Researcher: What surface does this minibinder cover on its target, the cupin type-2 domain-containing protein from Haloferax sulfurifontis?

Target: MVEHAALADLPPVMHASVFETDRPKTVRLRLEAGDEVPAHSHPGFDIVFHVVDGRMELTLDGETHEVAAGELMRFGGDRDISPRAPVDCSAVLVFAPTADD

Starting binder: SRSFRELVLRNVYDEEAREFAGRALDLIEEENGAEEAVERLSEEDMKELFRIFITTFNEVDDNEEYGSLEEQVEAFGEIFYEKYGEEFREILGR

Here is the predicted structure of the unmutated complex.
Amino acid sequence: MVEHAALADLPPVMHASVFETDRPKTVRLRLEAGDEVPAHSHPGFDIVFHVVDGRMELTLDGETHEVAAGELMRFGGDRDISPRAPVDCSAVLVFAPTADD
Amino acid sequence: SRSFRELVLRNVYDEEAREFAGRALDLIEEENGAEEAVERLSEEDMKELFRIFITTFNEVDDNEEYGSLEEQVEAFGEIFYEKYGEEFREILGR
Repeated sequence: MVEHAALADLPPVMHASVFETDRPKTVRLRLEAGDEVPAHSHPGFDIVFHVVDGRMELTLDGETHEVAAGELMRFGGDRDISPRAPVDCSAVLVFAPTADD
Repeated sequence: SRSFRELVLRNVYDEEAREFAGRALDLIEEENGAEEAVERLSEEDMKELFRIFITTFNEVDDNEEYGSLEEQVEAFGEIFYEKYGEEFREILGR
């Protein structure tokens, strides 16, 4: 099955599933300036984190990275992740099962 | 707690995920005195509880092995208390 989605069609909620399938699980994260998601993790997955609008401050195990529109990061889901929005921003996250788990 | 419950539910994806999250919240609040203790958490303690709660939630929600809501809620409880039971009690006792 092939799915096709436009980010502009997603509801204006903080987390929106991009596709119906969970393989891979794909989420659009939308934060308003000042928003923060407290630290948490995604055991068993690697995460591709692609900022599409604005910029985010992404704290991984206490270390903060600034990720601007057009930039990506990849990291293990076993890390604590806390995204923070210094400005209105959005990102697309892809969750890939960790090989050799 | 209304405050912790609101924090969790704001951060889940859709109505199915909110139903699971609601059931998981009910489960951790069932212990004697836990509902009142969760309601009184400081912001810092709420973030600590959020970490262990959401990490457990993600582990279960991301796992294809659990085919029903009842299986998800049961798995949540088993994992949460096995991995974080001590930490949960410490958070509530502060």

Modeller: It covers a long target loop running from Asp35 to Pro43, along with neighbouring strands and loops that carry His15, Arg23, Lys25 and Phe45. The binder meets them with its first and fourth helices and the loop after each. All structures and binding changes here are computer predictions, not laboratory measurements.

Researcher: The first candidate has R51W and N58R, both in the fourth helix. How does it fare?

Modeller: It is predicted to weaken binding severely. Arg51 originally rests against the target's Ala39 and Asp80, while Asn58 hydrogen-bonds to its Ser41 backbone and His42. A bulky indole and a long cation may both suit those places poorly, but no reliable bound structure emerges to distinguish them.

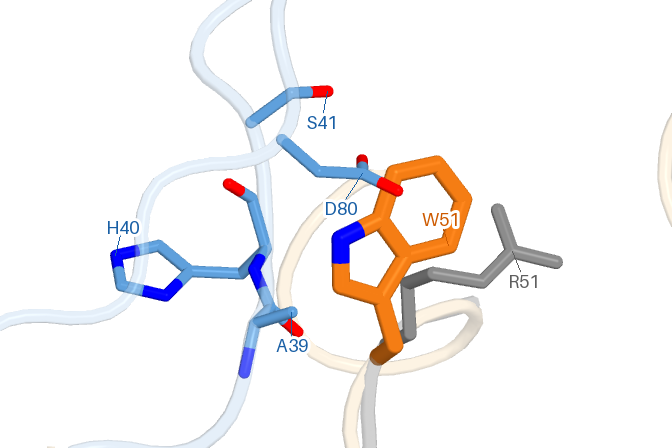
R51W overlaid on the starting pose near the target's Ala39, His40, Ser41 and Asp80, with the old side chain gray, the new one orange and target residues blue. In every panel, a dashed line is a polar contact in that particular model; only those that persist from model to model count as bonds in the text.

Researcher: What about E19R in the second helix with E59R in the fourth?

Modeller: This is a better predicted binder and becomes the parent sequence. Position 19 makes no lasting target contact with either side chain. Glu59 only grazes the target's Pro43, whereas the longer Arg59 lies against it. That packing may help, as may replacing two negative charges with positive ones against an acidic protein, but neither mutation is isolated.

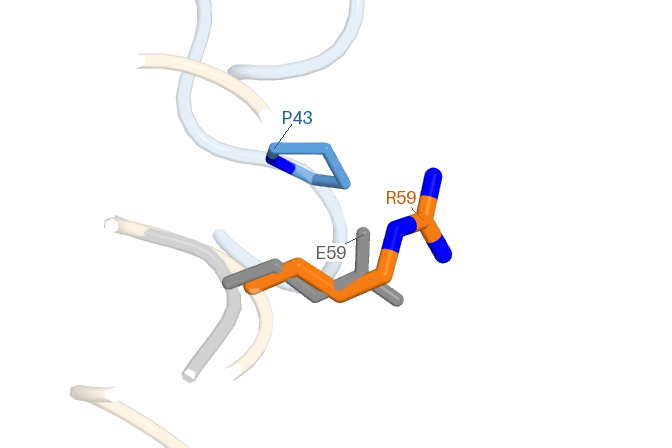
E59R beside the target's Pro43.

Researcher: And L7M, in the first helix?

Modeller: It is predicted to be tolerated, with no real gain, so Leu7 stays. Leucine sits against the target's Pro38, and methionine just brushes it. A flexible hydrophobic substitute apparently suffices even with looser contact.

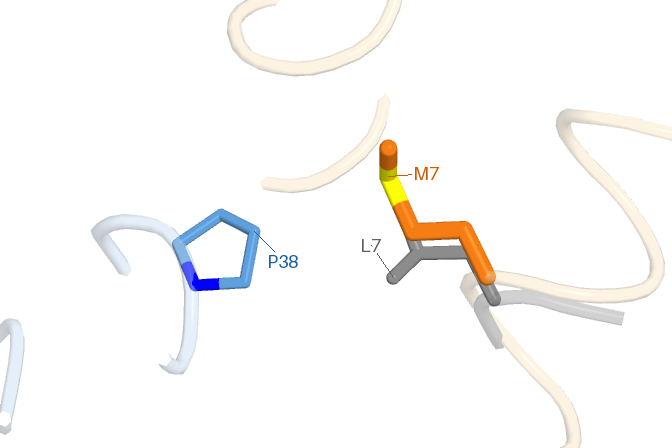
L7M beside the target's Pro38.

Researcher: Suppose we combine R18G in the second helix with I54W in the fourth.

Modeller: The pair is predicted to destabilize the complex greatly. Arg18 has no persistent target contact, though glycine could loosen its helix. Ile54 leans on the target's His40, where tryptophan may be too large. The variant's placement is too uncertain to show new contacts.

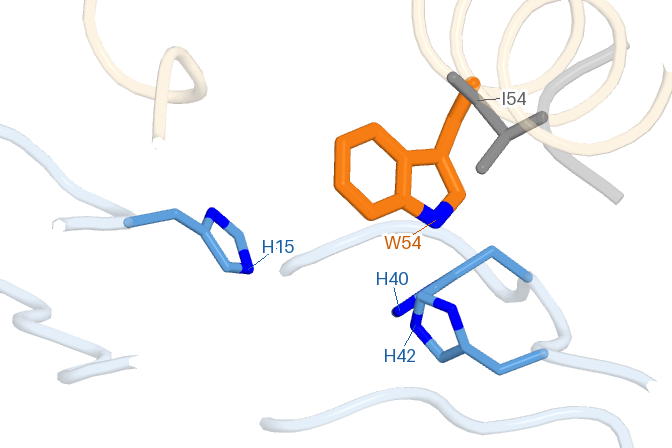
I54W with the target's His15, His40 and His42.

Researcher: What does I54W do alone?

Modeller: It is predicted to be highly damaging by itself, so the previous result needs no contribution from R18G. Again there is no dependable pose. I infer that the space against the target's His40 fits a compact branched side chain but not a double ring.

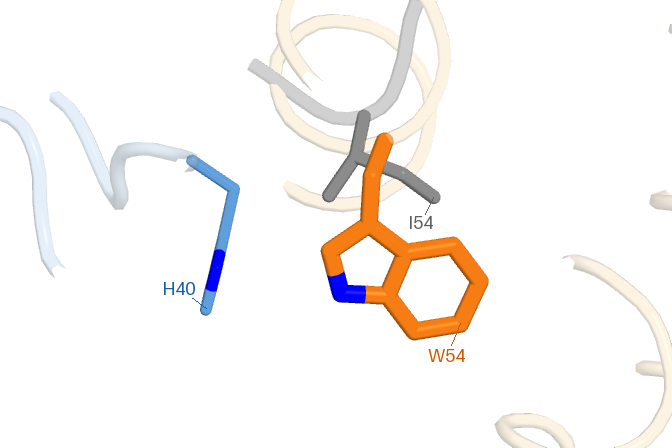
I54W next to the target's His40.

Researcher: And I54W together with D62L, at the end of that helix?

Modeller: That is also a far poorer predicted binder, with no settled pose. Asp62 forms a salt bridge with the target's Lys25 and touches its Phe45, and leucine cannot keep the charge pairing. Since I54W is so harmful alone, this says little about Leu62.

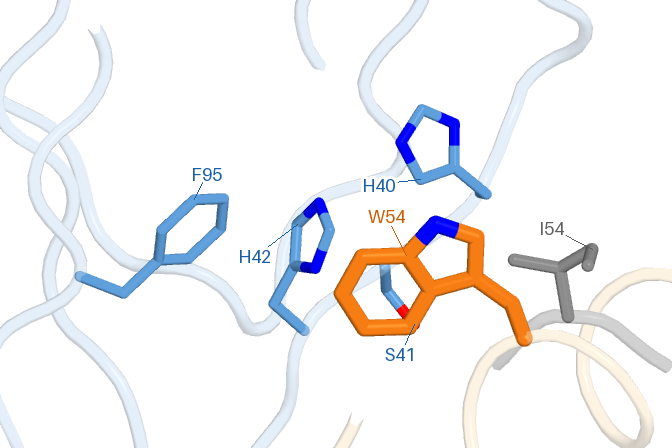
I54W among the target's His40, Ser41, His42 and Phe95.

Researcher: How about F50V and T55Q, both in the fourth helix?

Modeller: Predicted binding weakens sharply. The Phe50 ring spans the target's Val37, Pro38 and His40. Thr55 hydrogen-bonds to both the backbone and side chain of its Ser41 and touches Pro43. Valine would cover less surface, and glutamine may overshoot those short bonds, but without a trustworthy structure either could be responsible.

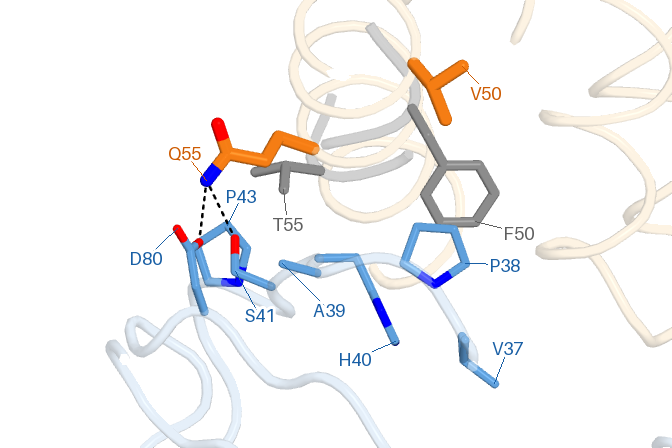
F50V and T55Q along the target's Val37 to Pro43 stretch and Asp80.

Researcher: What happens with R59E, restoring the original residue, plus E64P in the loop after the fourth helix?

Modeller: They are predicted to weaken binding, so the parent sequence stands. Glu59 gives up the packing on the target's Pro43, and Pro64 loses the salt bridge that Glu64 makes with its Arg23. The binder's Thr55 also trades a hydrogen bond to the target's Ser41 for simple packing. Any of these losses could contribute.

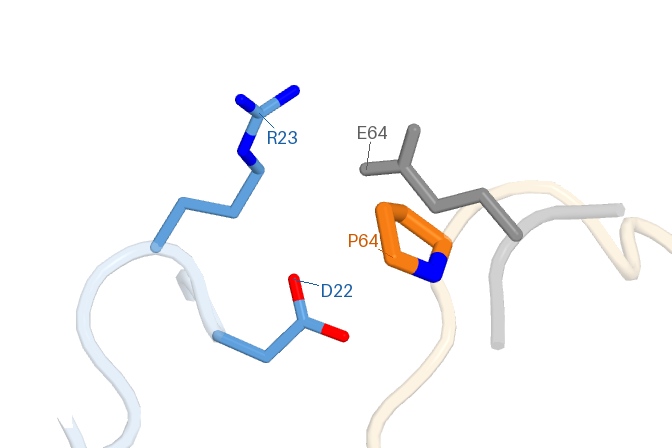
E64P near the target's Asp22 and Arg23.

Researcher: And if E64P is paired with D62L?

Modeller: The complex is predicted to be strongly destabilized, and no credible arrangement appears. The mutations remove the acids that pair with the target's Lys25 and Arg23. Losing both neighbouring salt bridges may be too much, and proline also restricts the loop backbone.

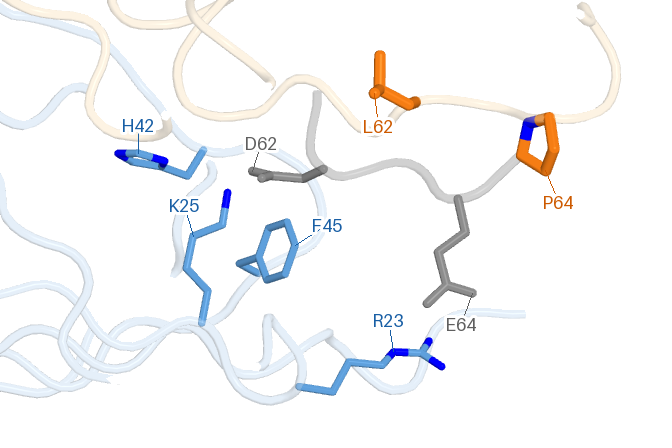
D62L and E64P overlaid on the parent's pose, with the target's Arg23, Lys25, His42 and Phe45.

Researcher: What of K47V, early in the fourth helix, with E64I?

Modeller: This candidate is a much poorer predicted binder, and its position on the target is unresolved. Lys47 pairs with the target's Glu36 and lies against its Pro38, while Glu64 pairs with its Arg23. Hydrophobic replacements can form neither salt bridge, which plausibly removes an anchor from each end of the helix.

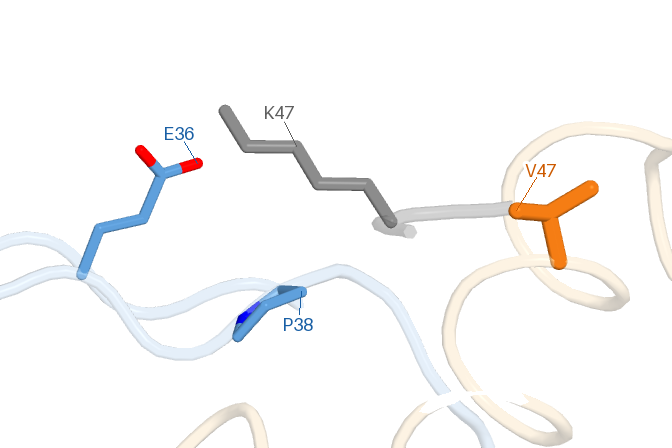
K47V overlaid on the parent's pose beside the target's Glu36 and Pro38.

Researcher: How do L7Y and Y13K, in the first helix and the following loop, turn out?

Modeller: They are predicted to be very damaging, leaving no convincing pose. Tyr13 nestles against the target's His15, Lys25 and Val27, and lysine would replace that ring with a positive charge near Lys25. Tyrosine at position 7 might also crowd the target's Pro38. Their effects can't be separated.

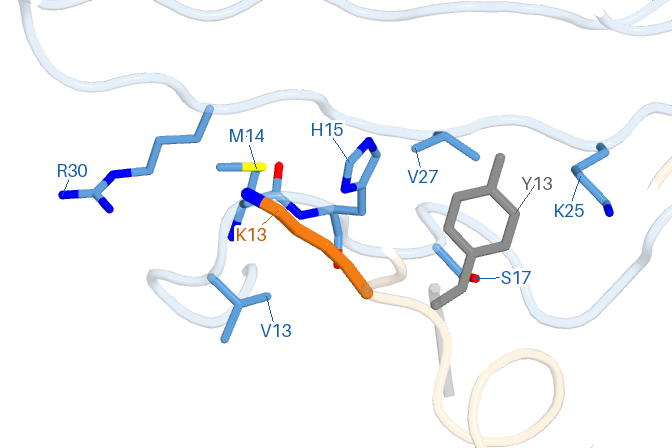
Y13K overlaid on the parent's pose, with target residues including His15, Ser17, Lys25 and Val27.

Researcher: What about F57V with D62L, both in the fourth helix?

Modeller: Together they are predicted to strengthen binding, and both enter the parent sequence. Position 57 has no regular target contact before or after. Leu62 packs against the target's Lys25 and Phe45, and Lys25 loses its salt bridges to the binder's Asp61 and Asp62 but gains one with Asp14. The binder's Tyr13 also gains a hydrogen bond to the target's His42.

Leucine plausibly suits the phenyl ring and lysine's hydrocarbon stem, and the smaller Val57 may let the binder settle differently. Neither earns the credit alone, but D62L evidently depends on the mutations accompanying it.

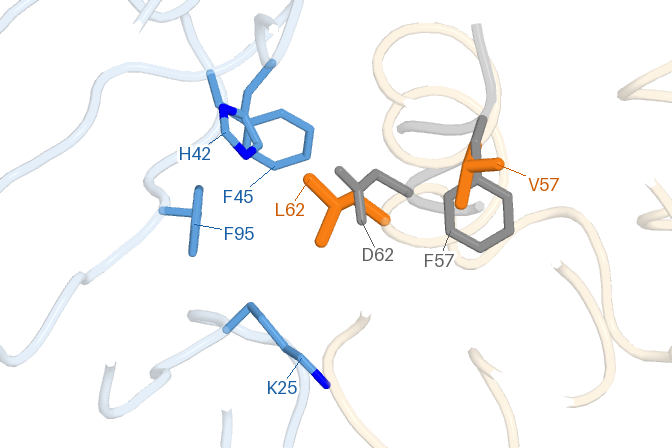
F57V and D62L with the target's Lys25, His42, Phe45 and Phe95.

Researcher: What does R51Y do in the fourth helix?

Modeller: It is predicted to weaken binding drastically, with no reliable docking. Arg51 lies against the target's Ala39 and Asp80, where a flexible, positive side chain complements the acid. Tyrosine is rigid and neutral. The earlier tryptophan candidate fits the same inference, although it carries a second mutation.

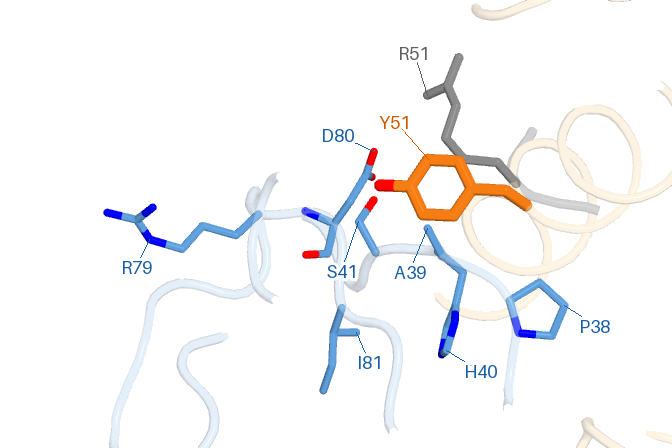
R51Y overlaid on the parent's pose, with target residues including Ala39, His40 and Asp80.

Researcher: And L7E, back in the first helix?

Modeller: A large destabilization of the complex is predicted, and the pose becomes uncertain. Glutamate puts a charge where leucine meets the target's nonpolar Pro38. Given the methionine result, hydrophobic character seems to matter here more than exact shape.

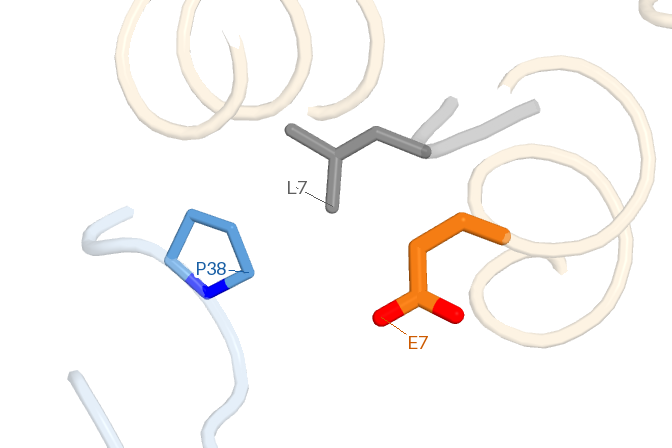
L7E next to the target's Pro38.

Researcher: Consider N11L in the first helix with N58T in the fourth.

Modeller: That makes a far poorer predicted binder, without a well-defined complex. Asn11 rests on the target's His15, and Asn58 hydrogen-bonds to its Ser41 and His42. Threonine may be too short to make both bonds, and leucine removes a polar group beside His15. Both candidates that alter Asn58 fare badly, but neither changes it alone.

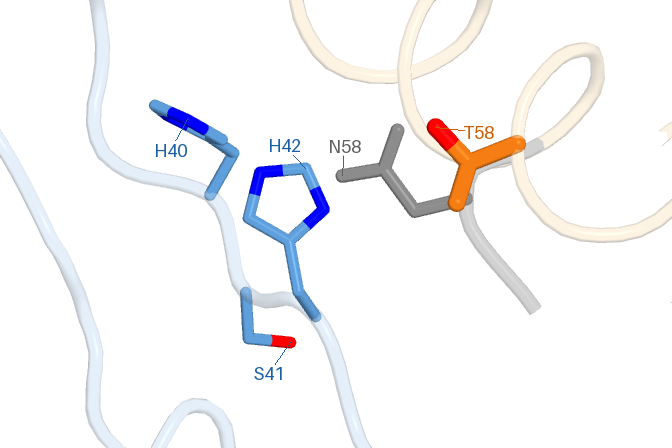
N58T near the target's His40, Ser41 and His42.

Researcher: What about V12A, in the loop after the first helix?

Modeller: It is predicted to be advantageous and joins the parent sequence. Valine and alanine both only skim the target's His15, but the binder's neighbouring Asn11 gains a hydrogen bond to His15 involving the backbone. Removing a branched side chain may let the loop sit more comfortably.

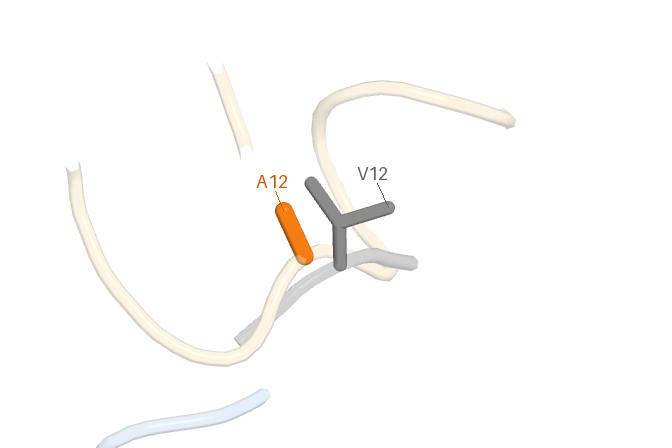
V12A, with no target residue close enough to be drawn.

Researcher: And F20L with I28L, both in the second helix?

Modeller: They are predicted to be severely damaging, and no dependable pose results. Neither original residue consistently touches the target, so interface contacts don't explain this. The binder's internal packing may be disturbed.

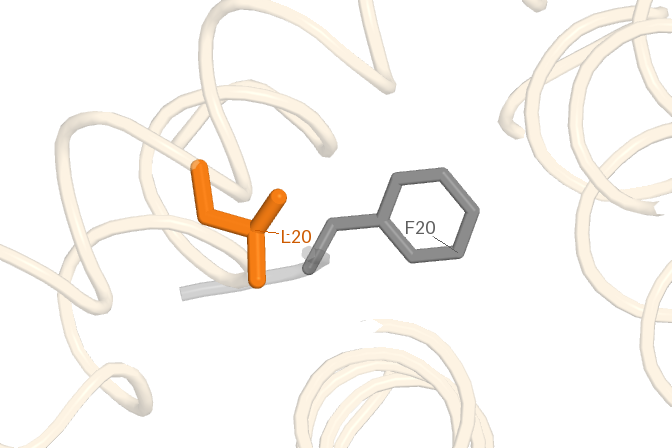
F20L overlaid on the parent's pose, with no target residue close enough to be drawn.

Researcher: How does the loop pair A12Y and E64D fare?

Modeller: It is a poorer predicted binder than the parent sequence. Asp64 keeps the salt bridge to the target's Arg23 and avoids Glu64's close approach to its like-charged Asp22. Tyr12 finds no stable contact, while the binder's Tyr13 loses hydrogen bonds to the target's Ser17 and His42 and picks up packing on its Ala16. That suggests bulk at position 12 displaces the loop, though E64D could contribute.

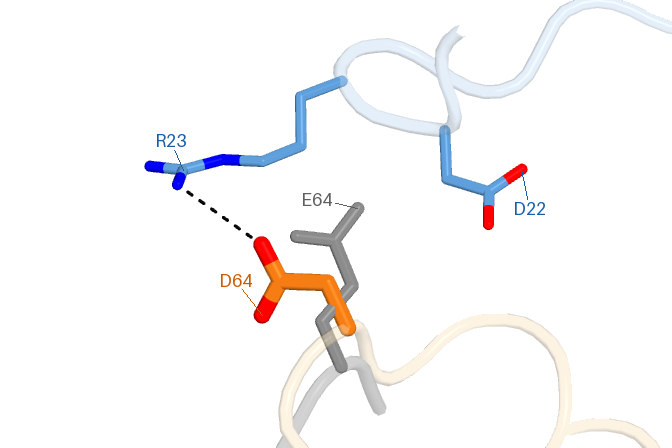
E64D beside the target's Asp22 and Arg23.

Researcher: What does Q72K do, in the fifth helix?

Modeller: Predicted binding is essentially unchanged, and the mutation isn't kept. Neither side chain engages the target. The binder's Glu64 no longer sits close to the target's Asp22, but that brings no evident benefit.

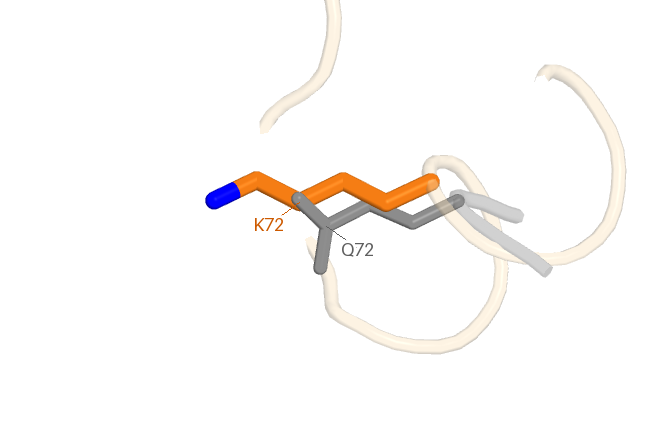
Q72K, with no target residue close enough to be drawn.

Researcher: Which design comes out best overall?

Modeller: The one carrying V12A, E19R, F57V, E59R and D62L. It is a far better predicted binder than the start, with a confidently modelled interface.

Final binder: SRSFRELVLRNAYDEEARRFAGRALDLIEEENGAEEAVERLSEEDMKELFRIFITTVNRVDLNEEYGSLEEQVEAFGEIFYEKYGEEFREILGR

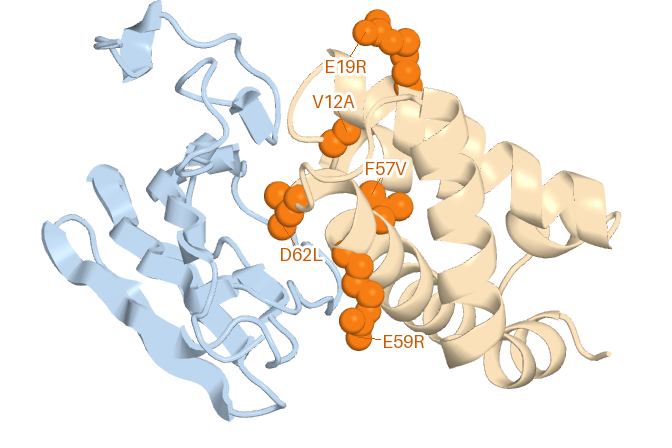
The final complex, with the target pale blue, the binder pale orange and side chains that differ from the start as orange spheres.

Researcher: So what does this target want from a binder?

Modeller: The predictions favor a closely fitted fourth helix along the target's long loop. The clearest evidence, from single mutations, supports compact Ile54 against the target's His40, Arg51 by its Asp80, a hydrophobic residue at position 7 on its Pro38, and small Ala12 in the binder's loop.

Combined mutations and modelled contacts suggest the rest. Aromatic Phe50 covers the target's Val37, Pro38 and His40, and short, polar Thr55 and Asn58 bond to its Ser41 and His42. Tyr13 packs among the target's His15, Lys25, Val27 and Phe95 and bonds to its Ser17. Arg59 rests on the target's Pro43, and Leu62, accompanied by Val57, ends up against its His42 and Phe45. The binder's Arg10, Asp14, Lys47 and Glu64 supply opposite charges to the target's Asp35, Lys25, Glu36 and Arg23, respectively.

The predictions argue against aromatic rings at 51 or 54, an acid at 7, and probably bulk at 12. They also disfavor removing salt bridges without replacement, and assuming that hydrophobic residues away from the interface can be swapped freely.